Engineer: The target is the Transcription regulator PadR N-terminal domain-containing protein, and the binder is a nanobody.
Target sequence: MNGKISSDLLRGHTDTIVLKILMDGDSYGYEIYKKIIEKSEGVYELKEATLYSSFRRLEKDGNIISYWGDETLGGRRKYYKITPLGEDVYNLNKHDWEFAKKIIDKLL
Starting nanobody, with residues counted straight along the chain: DVQLQASGGGSVQAGGSLRLSCVASQNILIFQVMGWYRQVPGSQRERVALISDRSTIYAGSVEGRFTISRDNAKNSIYLQMNNLKPEDSAVYYCRAYNGGEYWGQGTQVTVSS

This is the structural model for those sequences.
Amino acid sequence: MNGKISSDLLRGHTDTIVLKILMDGDSYGYEIYKKIIEKSEGVYELKEATLYSSFRRLEKDGNIISYWGDETLGGRRKYYKITPLGEDVYNLNKHDWEFAKKIIDKLL
Amino acid sequence: DVQLQASGGGSVQAGGSLRLSCVASQNILIFQVMGWYRQVPGSQRERVALISDRSTIYAGSVEGRFTISRDNAKNSIYLQMNNLKPEDSAVYYCRAYNGGEYWGQGTQVTVSS
Repeated sequence: MNGKISSDLLRGHTDTIVLKILMDGDSYGYEIYKKIIEKSEGVYELKEATLYSSFRRLEKDGNIISYWGDETLGGRRKYYKITPLGEDVYNLNKHDWEFAKKIIDKLL
Repeated sequence: DVQLQASGGGSVQAGGSLRLSCVASQNILIFQVMGWYRQVPGSQRERVALISDRSTIYAGSVEGRFTISRDNAKNSIYLQMNNLKPEDSAVYYCRAYNGGEYWGQGTQVTVSS
């Protein structure tokens, strides 16, 4: 897949994407970043600051929690875990996206 | 201290309707998400419907038959259940989130053939 997705089209979706990744298991920032790049085949233009802002917002809102992992070879990593609220927020946001996609497809 | 009071359960024949109510002890605008869950004995609670300030979602088995709604003035959410089926029989619970998680006590719904 070639090209880049405009930032206007990406706006407002980073939180939902992070939640989706965390539904598959606890993860840490660099791993989440890698998964987004790999799953989007590199066309999702993701800045580290945007990702860290997403983590802060999700944690402040109670959608994720964080903890330190001491068991890794690279020292401490900050892990994130989705909460039951975060799972519900993901499902609501995914439903909103699927509805919007259906309507936009009709208009284009 | 948040309390949720669920009511409106009862017995009904298949094809009938019931309306569940959940009243919160505090202003429900503080909750990011509210919803209804149900449980049959020996099973995990399953999500039935969720509501936020922007949208609703439903379990596939109830979509088109159940409607969740809010009344902010009465600090309440509702579940209108139409065309009820025996497999809808369960204890129904309301749930709310605002950084913490809160559950109401259950209300029994029994649908007979």
Every structure and outcome we discuss is computed rather than measured, so the predicted effects on binding could be mistaken.

Engineer: The first mutation is Arg95→Gln, in CDR3. What does Arg95 do in the starting design?

Analyst: Nothing we can read reliably, because the model doesn't settle on how this nanobody sits against the target. The mutation is disfavored by the calculation, and the starting design remains the reference. Gln95 has no dependable placement either, so the contacts can't explain the result. What chemistry does say is that the change removes a positive charge.

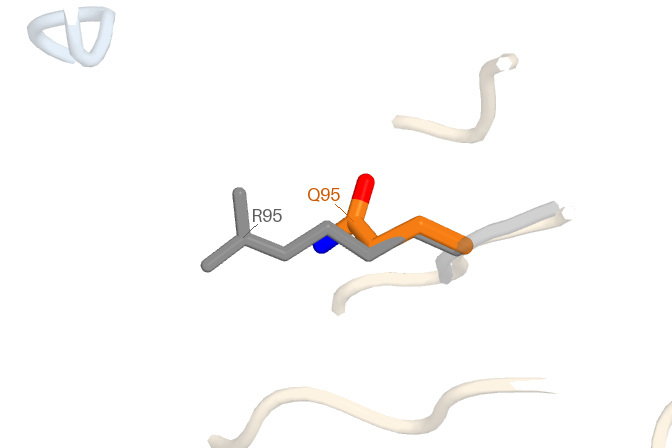
Close-up of Arg95→Gln, with the old side chain in gray and the new one in orange; no target residue, which would be blue, is close enough to be drawn. The close-ups each come from a single predicted structure, whose polar contacts are dashed; the text counts only contacts that most of the models share.

Engineer: Next is Gln32→Val in CDR1, which swaps a polar side chain for a smaller, greasy one.

Analyst: Gln32 has no trustworthy contacts in the reference. With valine there, the modelled interface deteriorates, and the reference stays. The new pose is just as uncertain, so I can't tie the loss to any contact.

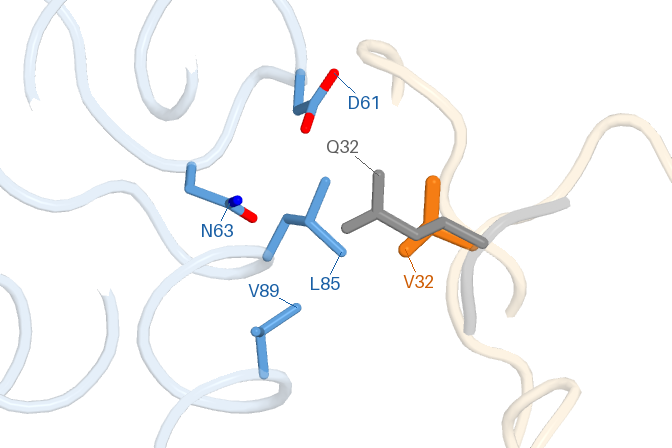
Close-up of Gln32→Val, with the target's Asp61, Asn63, Leu85 and Val89 drawn.

Engineer: Now three together: Val33→Pro in CDR1, with Arg54→Leu and Thr56→Ile in CDR2.

Analyst: Again, the reference gives no firm contacts for the old residues. The trio is disfavored, and the reference is kept. The pose remains unsettled. Proline stiffens a loop and the other two mutations remove polar groups, but nothing here shows which of them matters.

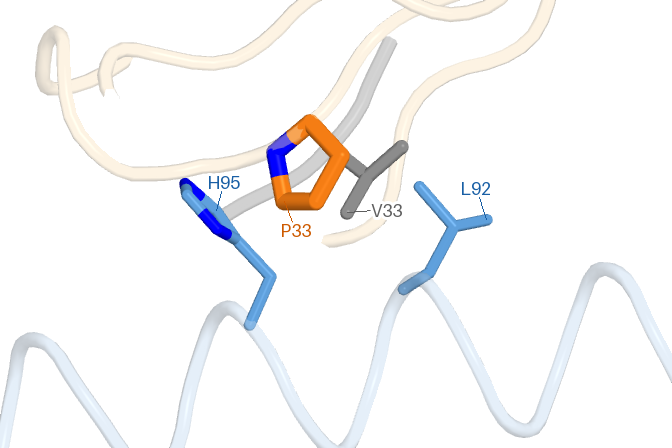
Close-up of Val33→Pro, with the target's Leu92 and His95 drawn.

Engineer: The next pair is Ile57→Leu in CDR2 and Tyr97→Thr in CDR3. One is a subtle reshaping, the other a large cut in size.

Analyst: Neither old residue has a contact we can trust. The modelled interface improves greatly, and this design becomes the reference. A defined pose now appears: Leu57 rests against the target's Asn91, Leu92 and His95, while Thr97 sits on Pro84 and Leu85 and hydrogen-bonds to Asp88. Thr97 probably suits a spot that is partly greasy and partly charged, being small with a hydroxyl group. The two mutations arrive together, so neither can claim the gain.

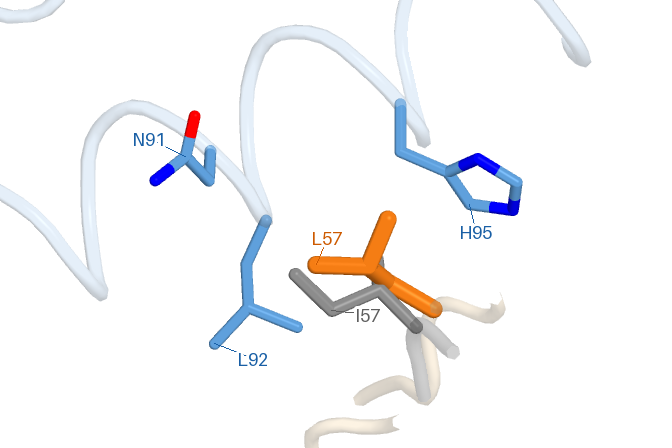
Close-up of Ile57→Leu, with the target's Asn91, Leu92 and His95 drawn.

Engineer: Then Gly99→Val, in CDR3. Glycine has no side chain, so what is there to replace?

Analyst: Only light touches on the target's Gly62, Thr83, Pro84 and Leu85. The mutation is favored by the calculation, and the design with Val99 is the new reference. Its listed contacts are the same light ones, so they don't account for the gain. Valine's added greasy surface near Leu85 may help.

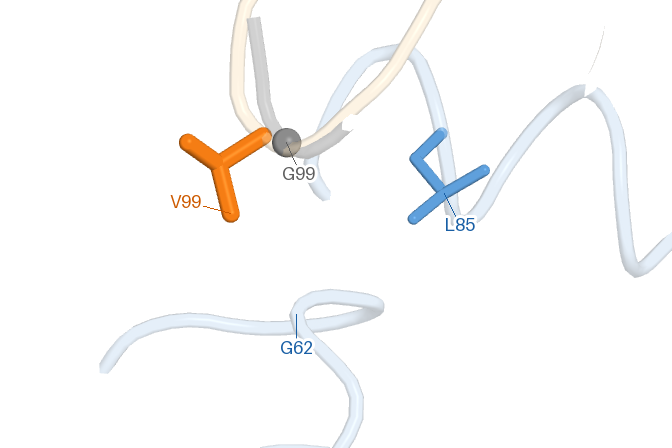
Close-up of Gly99→Val, with the target's Gly62 and Leu85 drawn.

Engineer: Three mutations follow: Leu50→Tyr in CDR2, and Thr97→Met and Asn98→Tyr in CDR3.

Analyst: In the reference, Leu50 lies against the target's Asp88 and Leu92. Thr97 contacts Pro84 and Leu85 and hydrogen-bonds to Asp88, and Asn98 grazes Leu85. The modelled interface deteriorates sharply, so the reference stands. The defined pose is lost. Two large tyrosines may be hard to fit, and methionine can't replace threonine's hydroxyl, but the three effects can't be separated.

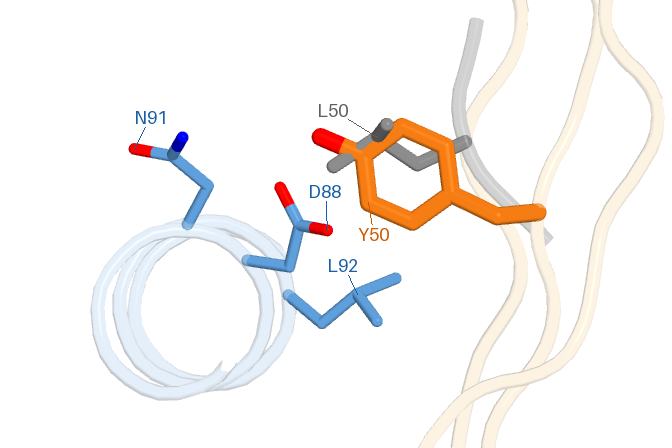
Close-up of Leu50→Tyr, with the target's Asp88, Asn91 and Leu92 drawn.

Engineer: Gln32→Gly comes next, on its own. What is Gln32 doing now that there is a pose?

Analyst: It packs against the target's Leu85 from CDR1. Removing its side chain is strongly disfavored, and the reference is unchanged. Gly32 only grazes Leu85, and Thr97 loses its contact with Pro84. The likely reason is simple: glycine offers almost no surface to cover Leu85.

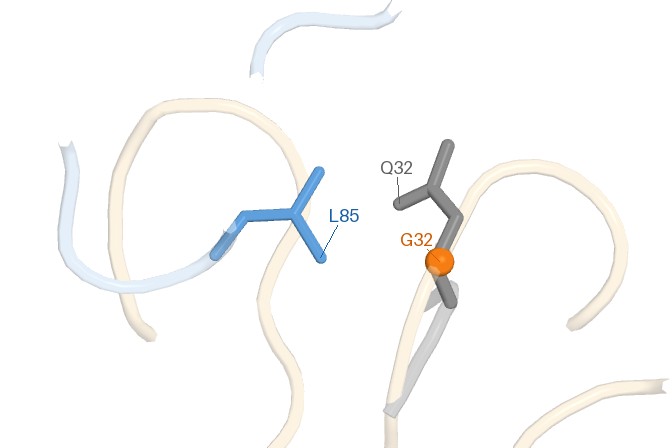
Close-up of Gln32→Gly, with the target's Leu85 drawn.

Engineer: What about Val33→Tyr in CDR1 together with Ser55→Asn in CDR2?

Analyst: Val33 nestles among the target's Leu85, Asp88 and Leu92, and Ser55 hydrogen-bonds to Asp96. The pair makes the modelled interface much worse, so the reference holds. No reliable pose survives. Tyrosine is far larger than valine and may not fit that space, though the asparagine could also contribute.

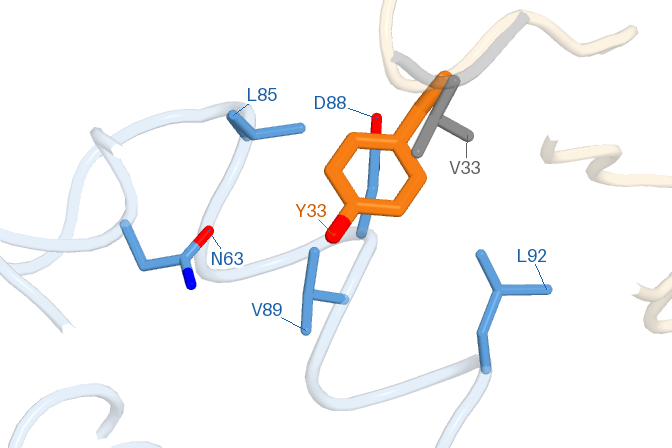
Close-up of Val33→Tyr, laid onto the earlier design's pose, with the target's Asn63, Leu85, Asp88, Val89 and Leu92 drawn.

Engineer: Now Ser52→Ile and Leu57→Ser in CDR2, plus Thr97→Phe in CDR3.

Analyst: Ser52 brushes the target's Leu92. Leu57 covers Asn91, Leu92 and His95, and Thr97 has its contacts with Pro84 and Leu85 and its hydrogen bond to Asp88. The calculation strongly disfavors the trio, and the reference remains. The model no longer places the binder with confidence. Serine at 57 is too small and polar to replace leucine's greasy cover, and phenylalanine can't make threonine's hydrogen bond. Either could contribute.

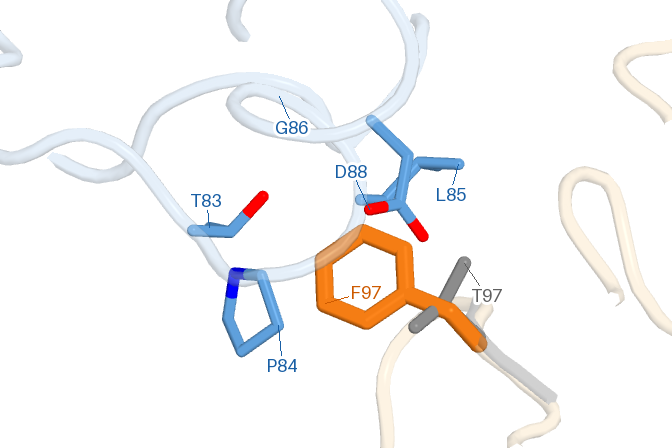
Close-up of Thr97→Phe, laid onto the earlier design's pose, with the target's Thr83, Pro84, Leu85, Gly86 and Asp88 drawn.

Engineer: Another trio: Leu50→Trp and Ser52→Gly in CDR2, with Arg95→Gly in CDR3.

Analyst: Leu50 packs on the target's Asp88 and Leu92, Ser52 touches Leu92 lightly, and Arg95 forms a salt bridge with Asp88. The modelled interface deteriorates by a wide margin, and the reference is retained. The pose dissolves. Glycine can't carry the charge that pairs with Asp88, and tryptophan is much bulkier than leucine, but the trial doesn't divide the blame.

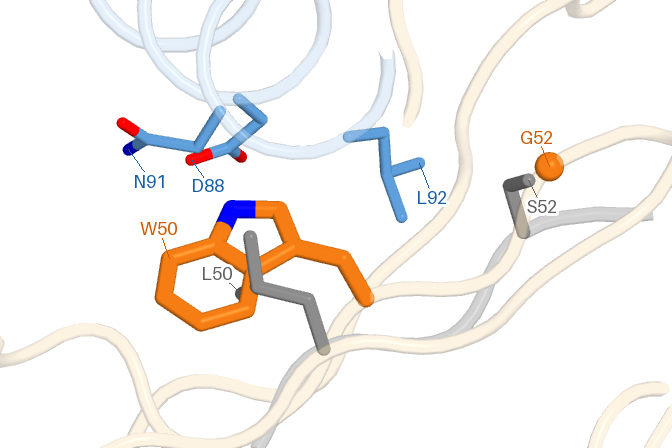
Close-up of Leu50→Trp and Ser52→Gly, with the target's Asp88, Asn91 and Leu92 drawn.

Engineer: Leu50→Pro in CDR2 is paired with Val99→Ala in CDR3.

Analyst: Leu50 has the same contacts with the target's Asp88 and Leu92, while Val99 lightly touches Gly62, Thr83, Pro84 and Leu85. This pair is heavily disfavored, and the reference stays in place. There is again no dependable pose. Both mutations trim greasy surface, and proline may also disturb the loop.

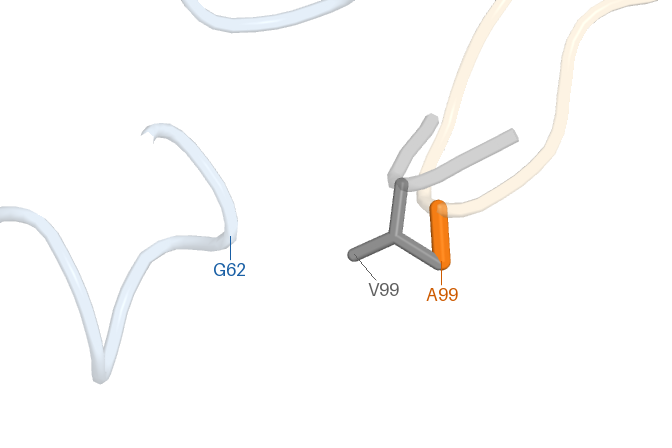
Close-up of Val99→Ala, laid onto the earlier design's pose, with the target's Gly62 drawn.

Engineer: Next, Thr56→Gln in CDR2 and Thr97→Ile in CDR3. Isoleucine is greasy, and so are Pro84 and Leu85.

Analyst: Thr56 only skims the target's Leu92, His95 and Asp96. Thr97 has its packing plus the hydrogen bond to Asp88. The modelled interface deteriorates, and the reference is kept. Ile97 still packs on Pro84 and Leu85 but loses the hydrogen bond, as a purely greasy side chain must. The backbone of Gln56 gains a hydrogen bond to His95, while Arg47 lets go of Asn91 and Glu101 of Pro84.

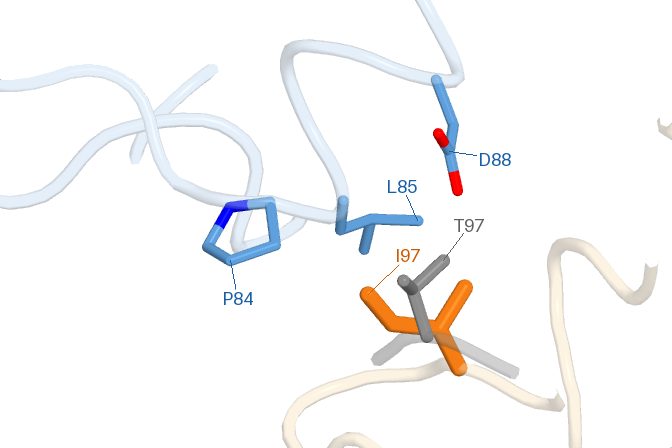
Close-up of Thr97→Ile, with the target's Pro84, Leu85 and Asp88 drawn.

Engineer: Then Val33→Ile in CDR1, Ser52→Leu in CDR2 and Glu101→Ile in CDR3.

Analyst: Val33 packs among the target's Leu85, Asp88 and Leu92, Ser52 grazes Leu92, and Glu101 lies against Pro84. Together the mutations are strongly disfavored, so the reference doesn't change. The pose becomes unreliable. All three new side chains are greasy and two are larger than before, which may suit a tight, partly charged site poorly.

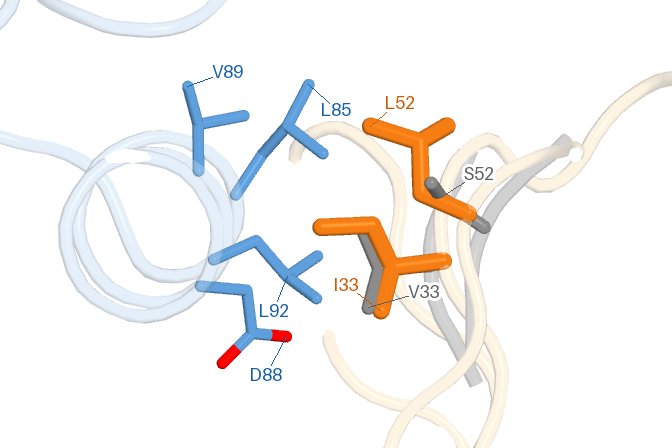
Close-up of Val33→Ile and Ser52→Leu, with the target's Leu85, Asp88, Val89 and Leu92 drawn.

Engineer: Position 97 again: Thr97→Trp, alongside Thr56→Ser in CDR2.

Analyst: The old contacts are Thr97's packing on the target's Pro84 and Leu85, its hydrogen bond to Asp88, and Thr56's faint touches on Leu92, His95 and Asp96. The calculation sees practically no difference, and the reference is retained. Trp97 keeps the packing but not the hydrogen bond, and Ser56 no longer reaches Asp96. Arg95 loses its salt bridge with Asp88, and the contacts of Arg47 with Asn91 and Glu101 with Pro84 also go. In exchange, Gln32 hydrogen-bonds to Asn63 and to the backbone of Asp61, and packs on Val89. These gains may offset the losses.

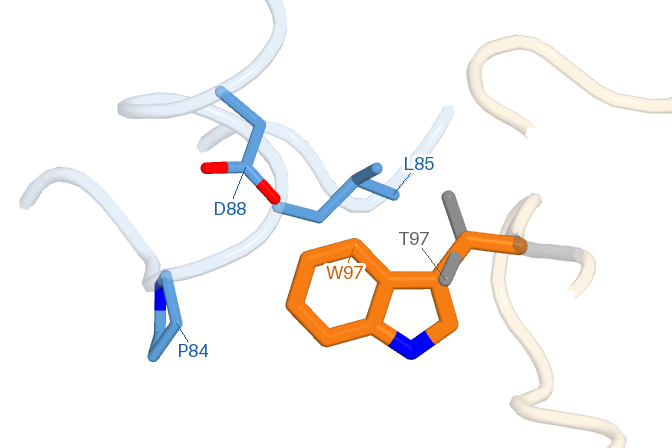
Close-up of Thr97→Trp, with the target's Pro84, Leu85 and Asp88 drawn.

Engineer: Three more: Tyr58→His in CDR2, with Arg95→Lys and Asn98→Tyr in CDR3. Lysine at least keeps the charge.

Analyst: Tyr58 lightly touches the target's His95, Arg95 holds its salt bridge with Asp88, and Asn98 grazes Leu85. The modelled interface deteriorates, and the reference stands. Lys95 does preserve the salt bridge, as its charge would suggest. His58 and Tyr98, however, have no steady contact with the target, so the loss may come from them.

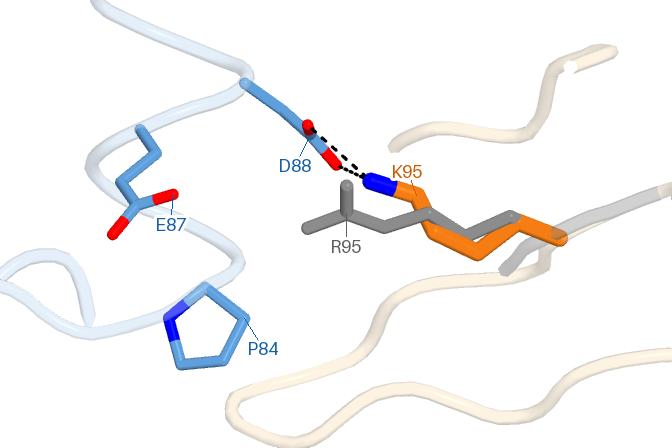
Close-up of Arg95→Lys, with the target's Pro84, Glu87 and Asp88 drawn.

Engineer: Ser55→Lys in CDR2 comes with Thr97→Ile. Could a positive charge near Asp96 help?

Analyst: Ser55 hydrogen-bonds to the target's Asp96, and Thr97 has its usual contacts with Pro84, Leu85 and Asp88. The pair is strongly disfavored, leaving the reference as it was. Lys55 packs on Leu92 and Asp96 and hydrogen-bonds to Asn93, yet Leu57 loses Leu92 and Glu101 loses Pro84. Ile97 keeps its packing without the hydrogen bond. The longer lysine may disturb its neighbors, but the contacts don't fully explain so large a drop.

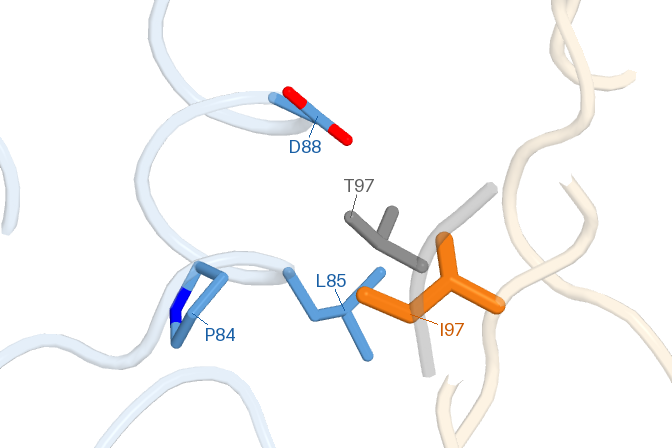
Close-up of Thr97→Ile, with the target's Pro84, Leu85 and Asp88 drawn.

Engineer: Gln32→Gly returns, now with Thr56→Phe in CDR2 and Gly100→Asn in CDR3.

Analyst: Gln32 packs on the target's Leu85, Thr56 skims Leu92, His95 and Asp96, and Gly100 brushes Pro84. The modelled interface improves, and this design is the new reference. Gly32 keeps only a light touch on Leu85, and Phe56 and Asn100 touch what their predecessors did. Elsewhere, the backbones of Asn98 and Leu85 now hydrogen-bond, and Val99 packs on Thr83. Since Gln32→Gly alone is harmful in the previous reference, the other two mutations probably compensate, but we can't say which one does.

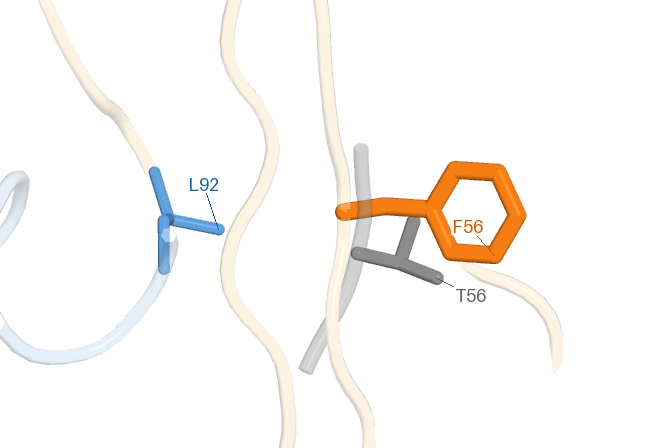
Close-up of Thr56→Phe, with the target's Leu92 drawn.

Engineer: Asn98→Thr and Val99→Gln are neighbors in CDR3. What do they replace?

Analyst: Asn98 has the backbone-to-backbone hydrogen bond with the target's Leu85, and Val99 packs on Gly62 and Thr83. The result is essentially level, and the reference stays. Both sets of contacts persist. That makes sense for position 98, where the bond doesn't use the side chain, and Gln99 evidently still has enough surface to pack.

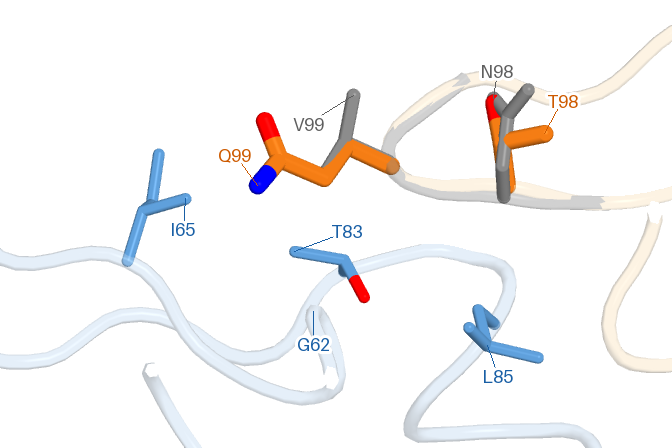
Close-up of Val99→Gln and Asn98→Thr, with the target's Gly62, Ile65, Thr83 and Leu85 drawn.

Engineer: And Val33→Leu in CDR1, Ser55→Lys in CDR2 and Arg95→Tyr in CDR3?

Analyst: Val33 packs on the target's Leu85, Asp88 and Leu92, Ser55 hydrogen-bonds to Asp96, and Arg95 forms its salt bridge with Asp88. The trio is very unfavorable in the calculation, and the reference remains. Leu33 keeps valine's contacts, and Lys55 gains a salt bridge with Asp96, packing on Leu92 and Asp96, and a hydrogen bond to Asn93. Tyr95 packs on and hydrogen-bonds to Asp88, but has no positive charge to offer it. Contacts also vanish between Arg47 and Asn91, Leu50 and Leu92, and Thr97 and Pro84, so the new bonds may cost more than they bring.

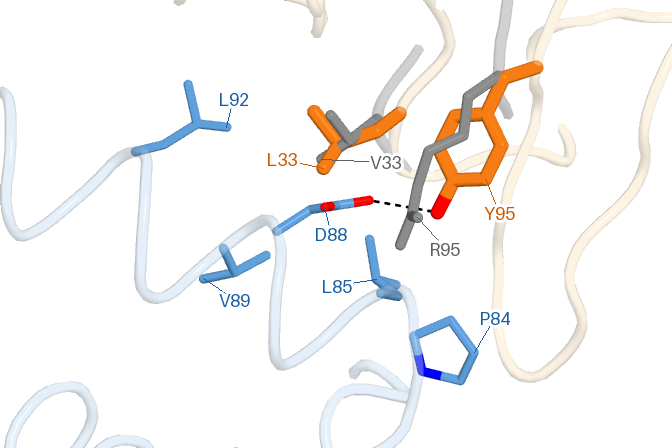
Close-up of Val33→Leu and Arg95→Tyr, with the target's Pro84, Leu85, Asp88, Val89 and Leu92 drawn.

Engineer: Which design stands as the overall best?

Analyst: The one combining Gln32→Gly, Thr56→Phe, Ile57→Leu, Tyr97→Thr, Gly99→Val and Gly100→Asn. It is predicted to be far better than the starting design, with a confidently modelled interface.
Best design: DVQLQASGGGSVQAGGSLRLSCVASQNILIFGVMGWYRQVPGSQRERVALISDRSFLYAGSVEGRFTISRDNAKNSIYLQMNNLKPEDSAVYYCRATNVNEYWGQGTQVTVSS

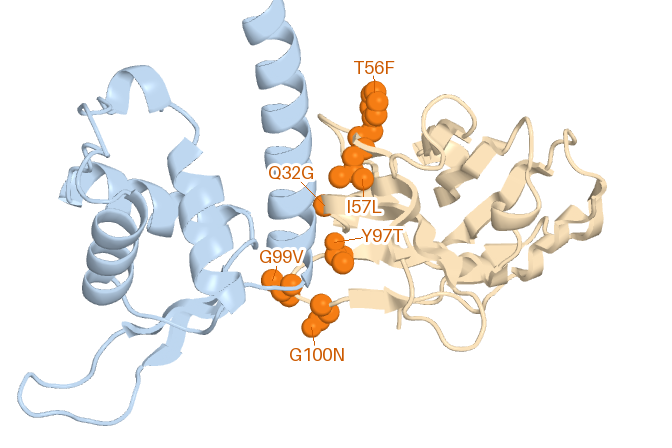
The whole final complex, with the target in pale blue, the binder in pale orange, and the side chains that differ from the start as orange spheres.

Engineer: So what does this target want from a binder?

Analyst: The predictions favor compact, greasy side chains against the helical surface around the target's Leu85 and Leu92: Val33, Leu50 and Leu57. Every replacement tried at 33 or 50 sits in a losing design, though always with other mutations. At 95, they favor a positive charge facing Asp88. Lysine keeps that salt bridge, but its design still loses.

At 97, a small side chain that packs on Pro84 and Leu85 and hydrogen-bonds to Asp88 looks best. Methionine, phenylalanine and isoleucine appear only in losing combinations, while tryptophan comes out level alongside Thr56→Ser. Ser55 suits Asp96 better than asparagine or lysine seems to, again judging from combinations. At 99, valine beats glycine on its own, and glutamine looks tolerable. Position 98 contributes through its backbone, so threonine is accepted there, while both designs with tyrosine lose.

What to avoid, then, is bulk at 33 and 50, loss of the charge at 95, and new contacts bought at the expense of existing ones. Position 32 adds a caution: glycine there hurts alone but is tolerated beside Phe56 and Asn100, so a mutation is best judged in the design that will carry it.